Substitutions in a minibinder against a DUF1841 family protein

The target was a DUF1841 family protein from Nitrospinota. Its binding site combined a stretch of short strands and loops with the neighbouring helices.

Target sequence: MDFDKESQQRILRVAADKNEGRPTEELDERIARVLELHPEFDSIWEEGDMASIPREINGMIVNPFVHTVLHVIIDRQLQVGDPDYIAAAHTRLTEQGMDSHEALHAIIAIYANLHFAGTRKSTQFDSLDYETQVNSLAYKTE

The starting minibinder, 64 residues long: NPGLSREERRRAREEERKAIVKEFRAGYKKVLELYKKGEDSEELRKAIEKLNDMFMNIDPSLFL

Folding the sequences together gives this model.
């Protein structure tokens, strides 16, 4: 899934169809699960053109569209087991006592930083740095 | 900054976060004001673009 308008329209459709039963497409079902993690976004999906603008929610700056896409990317990596260190890191963090959703956000922060830094510099996503930073994640271990 | 204690680094990050939030709030307020005045203005599009650029340059670790 990418950060384009096609992906935005797909998320808006899944959000609009939330009460229509479970989606049949694998990607749409993944989007629906991610949307359930963030019920504070529900009213935002109804804002039309304003839905993709970053805003402050509960003292945090978030772009609901970007955040949803990032969740979908990490959810797929975790479910597929590729890269394998993503599932390992999520398991390690949760076994250390971190909430599962917080563990996803820790991984998302690394991915987002590398992705957007690469976009700004017109460079490729640095998979080795991704692995290094994900493997360095820890929770209350010291 | 490797020369700082853990507490000093935490405080420095909080001050950076507060400064970013302050600037973002001003930008968001401008977008809302322009949106209320009228649709499709070039000022509105530029204000939205600036807000998106601010978001894209934020270190996600400051807000996660």
């Amino acid at each position: 899934m990418d950060f384009d308008k096609e992906s935005q329209q797909r998320i808006l459709r899944v959000a609009a169809d939330k009460n229509e039963g479970r989606p049949t497409e694998e990607l749409d079902e993944r989007i629906a699960r991610v949307l359930e993690l963030h019920p504070e976004f529900d009213s935002i999906w109804e804002e039309g053109d304003m839905a993709s603008i970053p805003r402050e929610i509960n003292g945090m700056i978030v772009n609901p569209f970007v955040h949803t896409v990032l969740h979908v990317i990490i959810d797929r990596q975790l479910q597929v087991g590729d890269p394998d260190y993503i599932a390992a890191a999520h398991t390690r963090l949760t076994e250390q006592g971190m909430d599962s959703h917080e563990a996803l956000h820790a991984i998302i922060a690394i991915y987002a930083n590398l992705h957007f830094a690469g976009t700004r510099k017109s460079t490729q996503f640095d998979s080795l740095d991704y692995e290094t930073q994900v493997n360095s994640l820890a929770y209350k271990t010291e | 900054n490797p020369g700082l204690s853990r507490e000093e680094r935490r405080r420095a990050r909080e001050e950076e976060r507060k400064a970013i939030v302050k600037e973002f709030r001003a930008g968001y307020k401008k977008v809302l004001e322009l949106y209320k005045k009228g649709e499709d203005s070039e000022e509105l599009r530029k204000a939205i673009e600036k807000l998106n650029d601010m978001f894209m340059n934020i270190d996600p670790s400051l807000f996660l």

All structures and binding outcomes here were computed predictions, and none was measured experimentally.

At the start, the binder's two helices lay against target Met50, Ile53, Pro54 and Ile61. The end of its second helix reached target Phe116 and Arg120, and its C-terminal loop extended to target Ala109. Each trial modified the current lead, meaning the best design up to that point.

The first trial made Met56Glu at the end of the second helix, where methionine touched target Phe116 and formed a backbone hydrogen bond to target Arg120. The substitution was predicted to enhance affinity and was carried forward. Glutamate kept both contacts, so they did not explain the gain. Its negative charge may have suited the nearby arginine, although no salt bridge appeared.

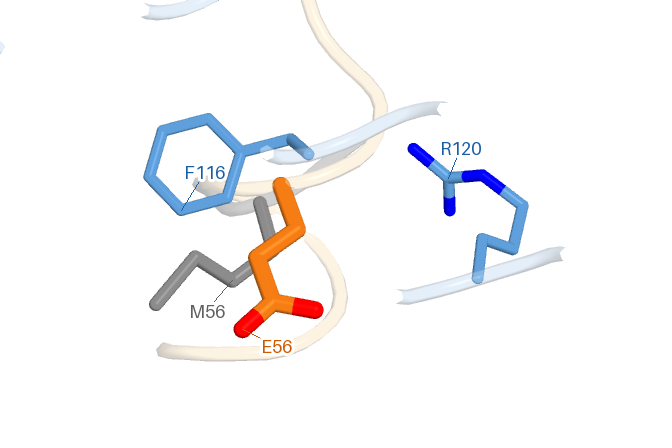
Met56Glu, with the old side chain in gray, the new one in orange, and target Phe116 and Arg120 in blue. Throughout, dashed lines are the polar contacts of just the one model drawn; the text counts only contacts that most of the models share.

Ile58Tyr changed a loop residue that rested against target Ile61. The binder bearing it was predicted to engage the target less tightly than the current lead. Tyrosine found no steady contact, suggesting that its large ring fitted poorly where the branched isoleucine had sat.

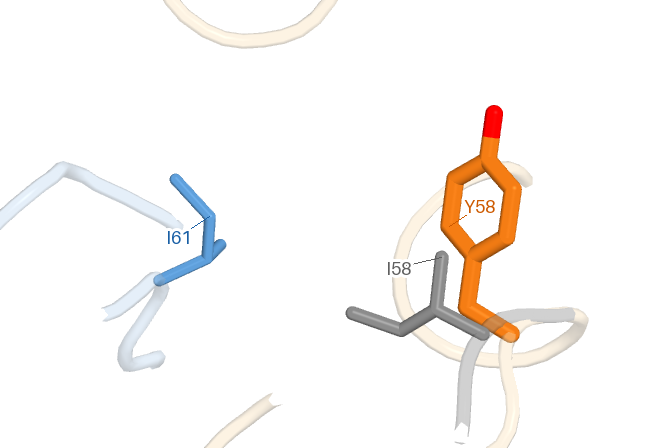
Ile58Tyr beside target Ile61.

Leu64Ile altered the binder's terminal residue, which touched target Ala109. Relative to the current lead, the modelled interaction was neither stronger nor weaker, and leucine stayed. Isoleucine lost the contact, which therefore probably contributed little.

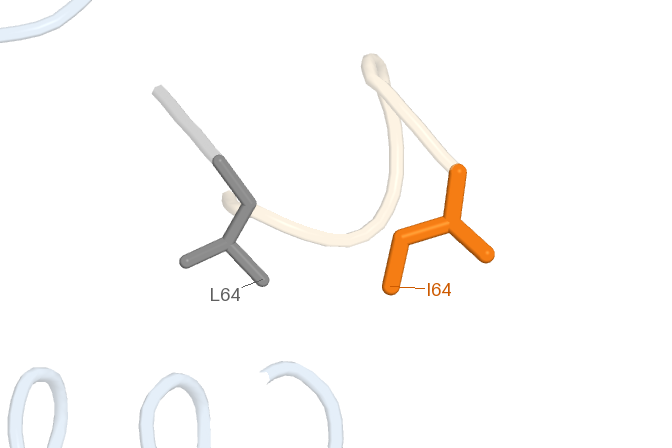
Leu64Ile, with the old binder laid onto the new pose and no target residue near enough to draw.

Leu51Phe enlarged a second-helix residue lying against target Pro54. It was predicted to make the binder bind far worse. No reliable bound arrangement emerged, so crowding by the rigid ring was only a possible explanation.

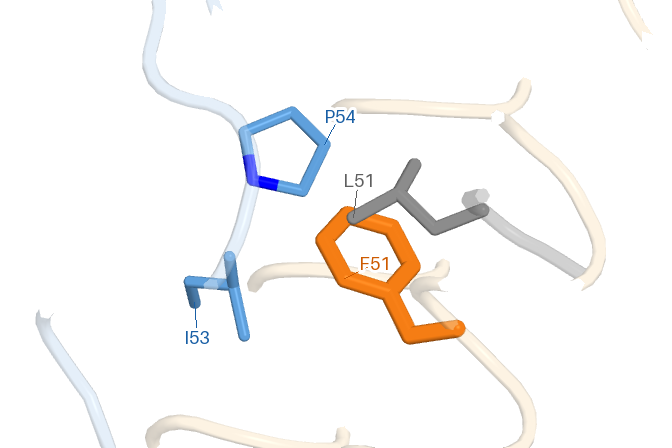
Leu51Phe with target Ile53 and Pro54.

Glu56Pro/Ser61Lys replaced the binder glutamate that met target Phe116 and Arg120, along with a loop serine that had no steady partner. The variant was dropped, with far worse predicted binding. The binder could not be placed with confidence. Proline may have distorted the end of the helix, but its effect could not be separated from the lysine's.

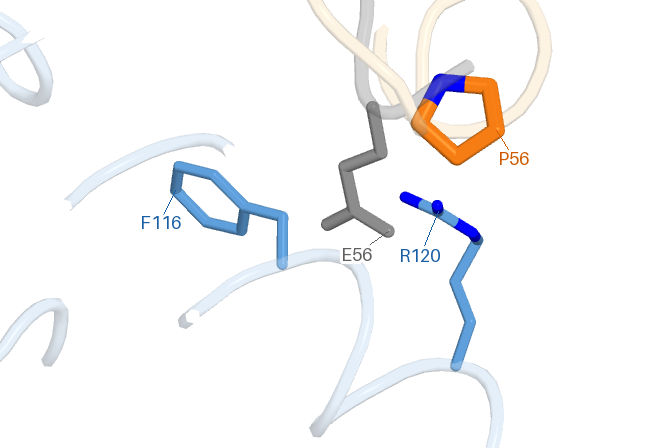
Glu56Pro with target Phe116 and Arg120.

Val31Tyr/Leu62Met changed a first-helix valine touching target Met50 and Ile53, and a loop leucine without steady target contact. Afterwards the binder was expected to bind about as before, and neither substitution was kept. Tyrosine held the same partners, while methionine grazed target Met60. Contacts gained and lost elsewhere may have balanced out.

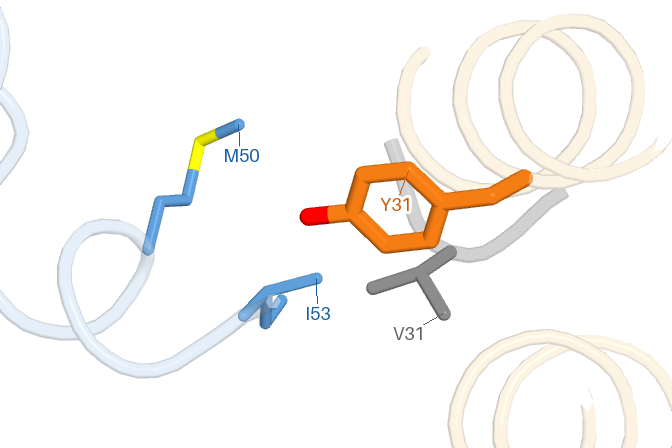
Val31Tyr with target Met50 and Ile53.

Ile48Val/Leu62Gln shortened a second-helix residue resting on target Ile53 and made that same unengaged loop position polar. The pair was computed to enhance affinity and joined the current lead. Valine still reached target Ile53, glutamine brushed target Met60, and binder Pro60 gained contact with target Ala109. A small adjustment in fit may have helped, though neither substitution could be credited alone.

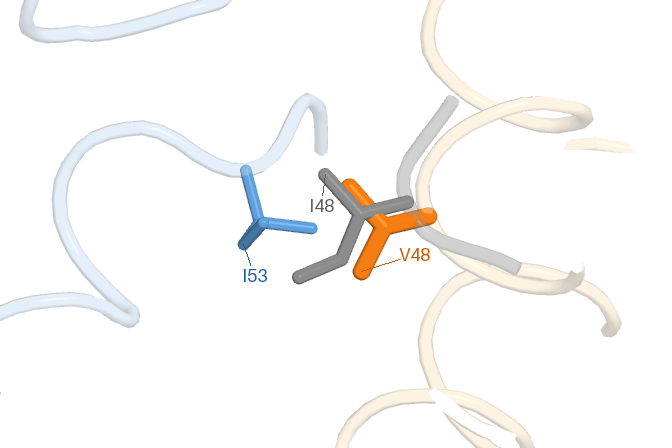
Ile48Val beside target Ile53.

Arg25Lys/Phe63Leu changed a first-helix arginine salt-bridged to target Glu56 and a loop phenylalanine against target Ile61. This binder was predicted to hold the target less tightly than the current lead. Lysine touched the glutamate without bridging to it, leucine had no steady partner, and neighbouring loop contacts fell away. Either the missing bridge or the looser loop could have been responsible.

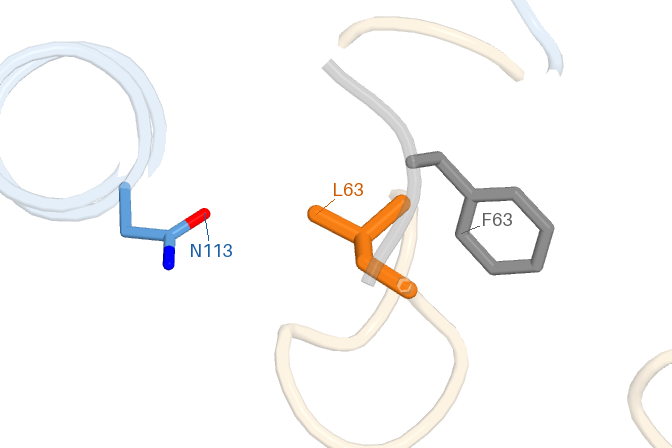
Phe63Leu with target Asn113, the old binder laid onto the new pose.

Val21Leu/Pro60His/Leu64Asp came next. In the first helix, valine touched target Glu56 and Ile61. In the loop, proline met target Ala109, Ala112 and Asn113, and leucine met target His105, Ile108 and Ala109. Relative to the current lead, the predicted interaction was stronger, and all three were carried forward. Binder Leu21 kept valine's partners, His60 added target Phe116 and a backbone hydrogen bond to target Asn113, and Asp64 hydrogen-bonded to target His67. Binder Asp59 and Phe63 also gained hydrogen bonds, to target Asn113 and Ile61 respectively. Together these bonds plausibly anchored the loop.

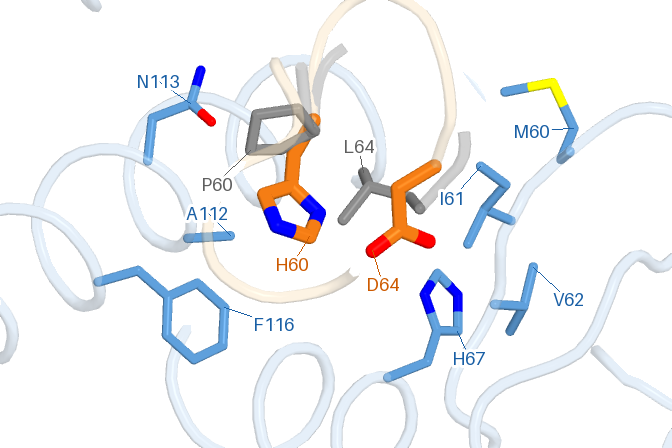
Pro60His/Leu64Asp among target residues including His67, Ala112, Asn113 and Phe116.

Leu21Thr/Asn57Ser/Gln62Leu/Asp64Phe replaced the leucine on target Glu56 and Ile61, a second-helix asparagine grazing target Arg120, the glutamine grazing target Met60, and the aspartate bonded to target His67. The set was predicted to make the binder bind better, and this design became the current lead. Threonine retained only target Glu56, serine still grazed the arginine, and leucine had no steady partner. Phenylalanine settled against target Met60, His105 and Ala109. Covering that patch may have outweighed the hydrogen bonds lost at binder positions 63 and 64, although no substitution was isolated.

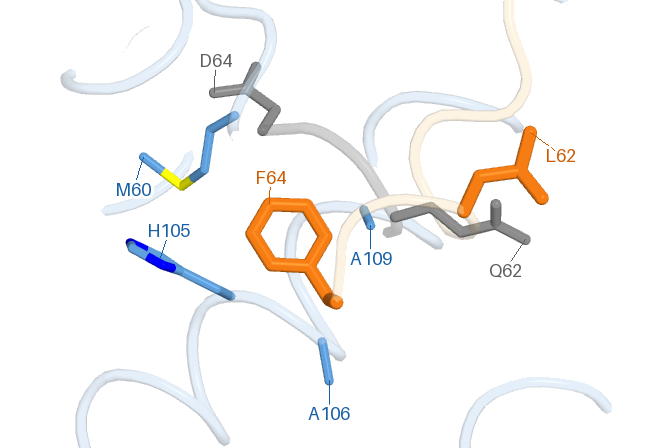
Gln62Leu/Asp64Phe with target Met60, His105, Ala106 and Ala109, the old binder laid onto the new pose.

Arg25Asn/Phe55Tyr changed the arginine bridged to target Glu56 and a second-helix ring surrounded by target Pro54, Ile61, Val62, Asn63, Val66 and Phe116. The variant brought no predicted gain or loss and was set aside. Asparagine hydrogen-bonded to the glutamate, and tyrosine preserved all the ring's contacts, suggesting that both were adequate stand-ins.

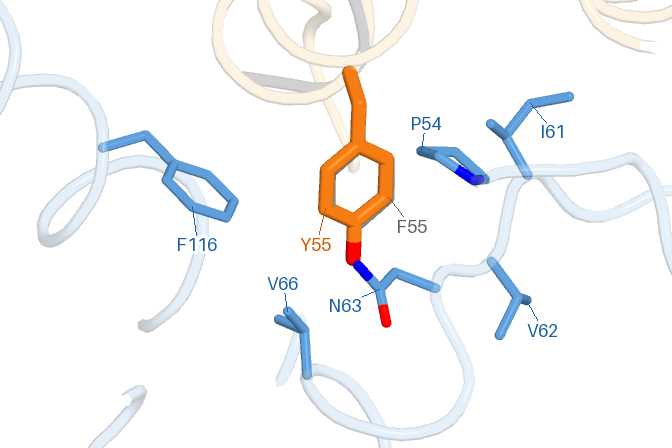
Phe55Tyr among target Pro54, Ile61, Val62, Asn63, Val66 and Phe116.

Leu32Trp enlarged a first-helix residue touching target Met50. After this substitution, the binder was expected to bind much as before, so leucine remained. Tryptophan additionally reached target Glu47, but binder Tyr28, Tyr35 and Leu51 lost contacts, perhaps cancelling any benefit.

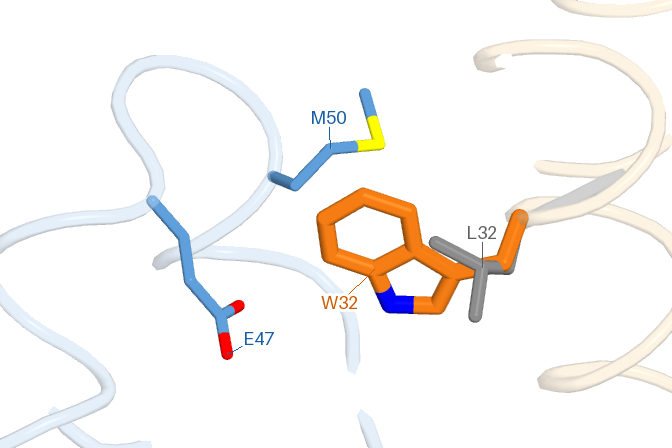
Leu32Trp with target Glu47 and Met50.

Phe24Met/Phe64Leu removed a first-helix ring lying on target Pro54 and Ile61, and the terminal ring on target Met60, His105 and Ala109. The pair was computed to be roughly neutral for affinity and was not adopted. Methionine retained target Ile61, and leucine touched target His105 and Ala106. Other hydrophobic side chains could apparently serve at both positions.

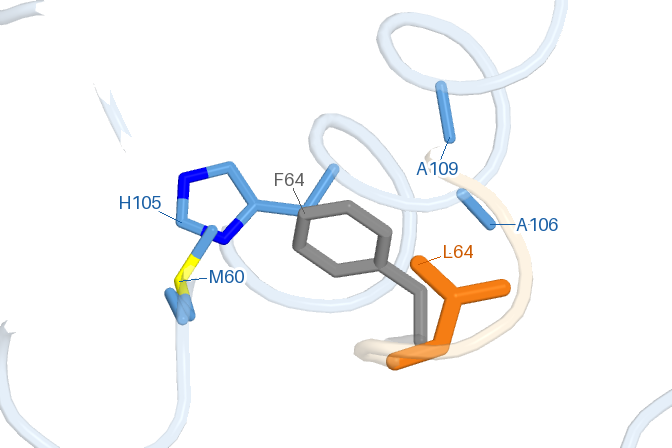
Phe64Leu with target Met60, His105, Ala106 and Ala109.

Ile58Met/Asp59Gly changed adjacent loop residues, one against target Ile61 and the other hydrogen-bonded to target Asn113. The binder bearing them was predicted to engage the target far less tightly than the current lead. Methionine kept its partner, whereas glycine had none, and several first-helix contacts disappeared. The lost hydrogen bond and glycine's flexibility were plausible causes, but methionine could have contributed.

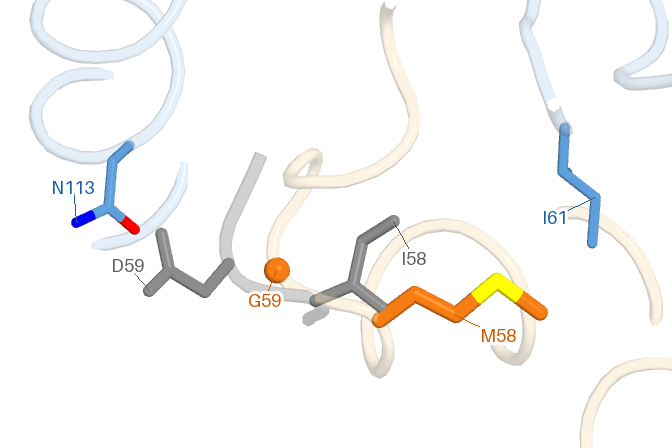
Ile58Met/Asp59Gly with target Ile61 and Asn113.

Tyr28Lys/Glu56Leu/Ser57Trp/Phe64His spanned the interface. The first-helix tyrosine covered target Met50, Ile53 and Arg55, the glutamate met target Phe116 and Arg120, the serine grazed that arginine, and the phenylalanine lay on target Met60, His105 and Ala109. Relative to the current lead, the modelled interaction was far weaker. Leucine touched target Val66 and Phe116 without the backbone hydrogen bond, and tryptophan leaned on target Arg120. Lysine only skimmed target Pro54 and Arg55, and histidine had no steady partner. Lost hydrophobic packing in two separate areas may have driven the decline.

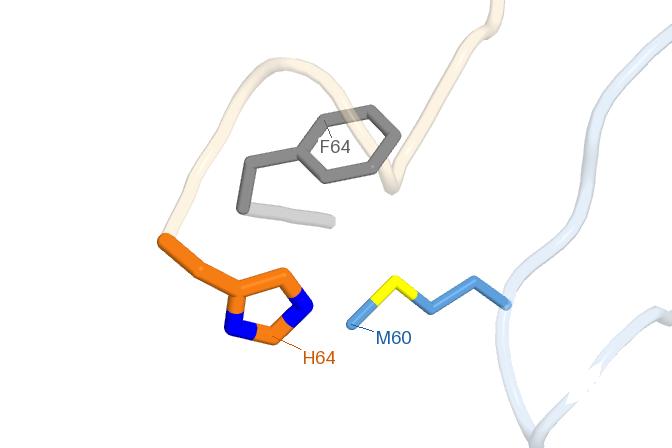
Phe64His with target Met60, the old binder laid onto the new pose.

Phe24Glu put a charge in place of the first-helix ring on target Pro54 and Ile61. It was predicted to make the binder bind worse. Glutamate made no lasting contact, and the binder took a different pose. Since methionine had been tolerated here, the position probably needed hydrophobic character more than a ring.

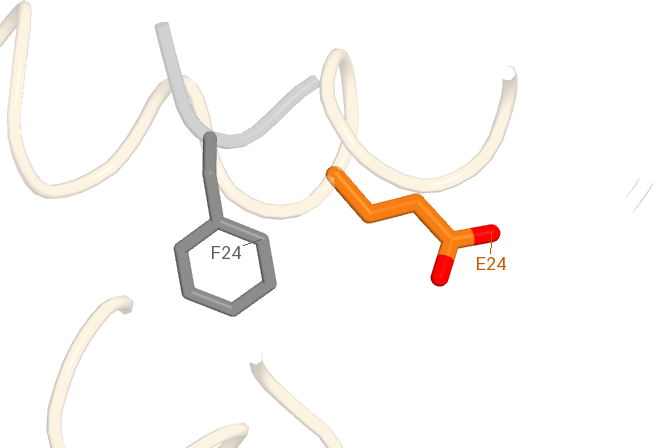
Phe24Glu, with the old binder laid onto the new pose and no target residue near enough to draw.

The best design overall came from the tenth trial and differed from the start by Val21Thr/Ile48Val/Met56Glu/Asn57Ser/Pro60His/Leu64Phe. It was predicted to bind far better than the starting design, with a confidently modelled interface.

Its sequence: NPGLSREERRRAREEERKAITKEFRAGYKKVLELYKKGEDSEELRKAVEKLNDMFESIDHSLFF

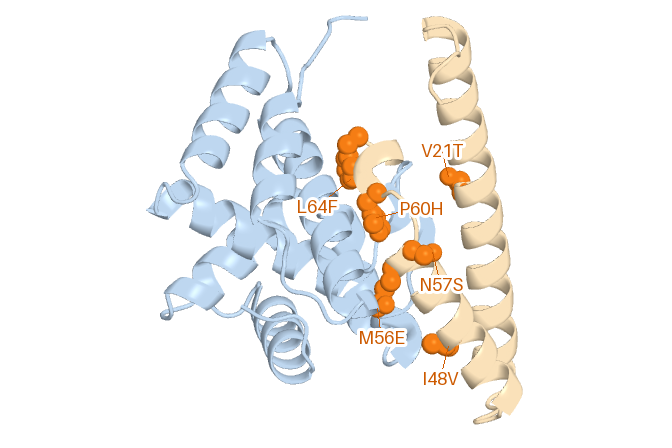
The whole final complex, with the target pale blue, the binder pale orange, and side chains that differ from the start as orange spheres.

Against this target, the predictions favored a hydrophobic face over target Met50, Ile53, Pro54 and Ile61. On the binder, that meant a nonpolar residue at 24, aromatic rings at 28 and 55, and aliphatic side chains at 48, 51 and 58. They also favored glutamate at binder position 56, near target Arg120, and a residue at binder position 25 that bonded to target Glu56. In the binder's loop, the best design had Asp59 and His60 hydrogen-bonded to target Asn113, Phe63 against target Ile61, and a hydrophobic residue at the more tolerant position 64.

The predictions argued against larger rings at binder positions 51 and 58, and a negative charge at 24. Proline at 56, glycine at 59, lysine at 25 or 28, and leucine at 63 also looked best avoided, though each was tried only alongside other substitutions.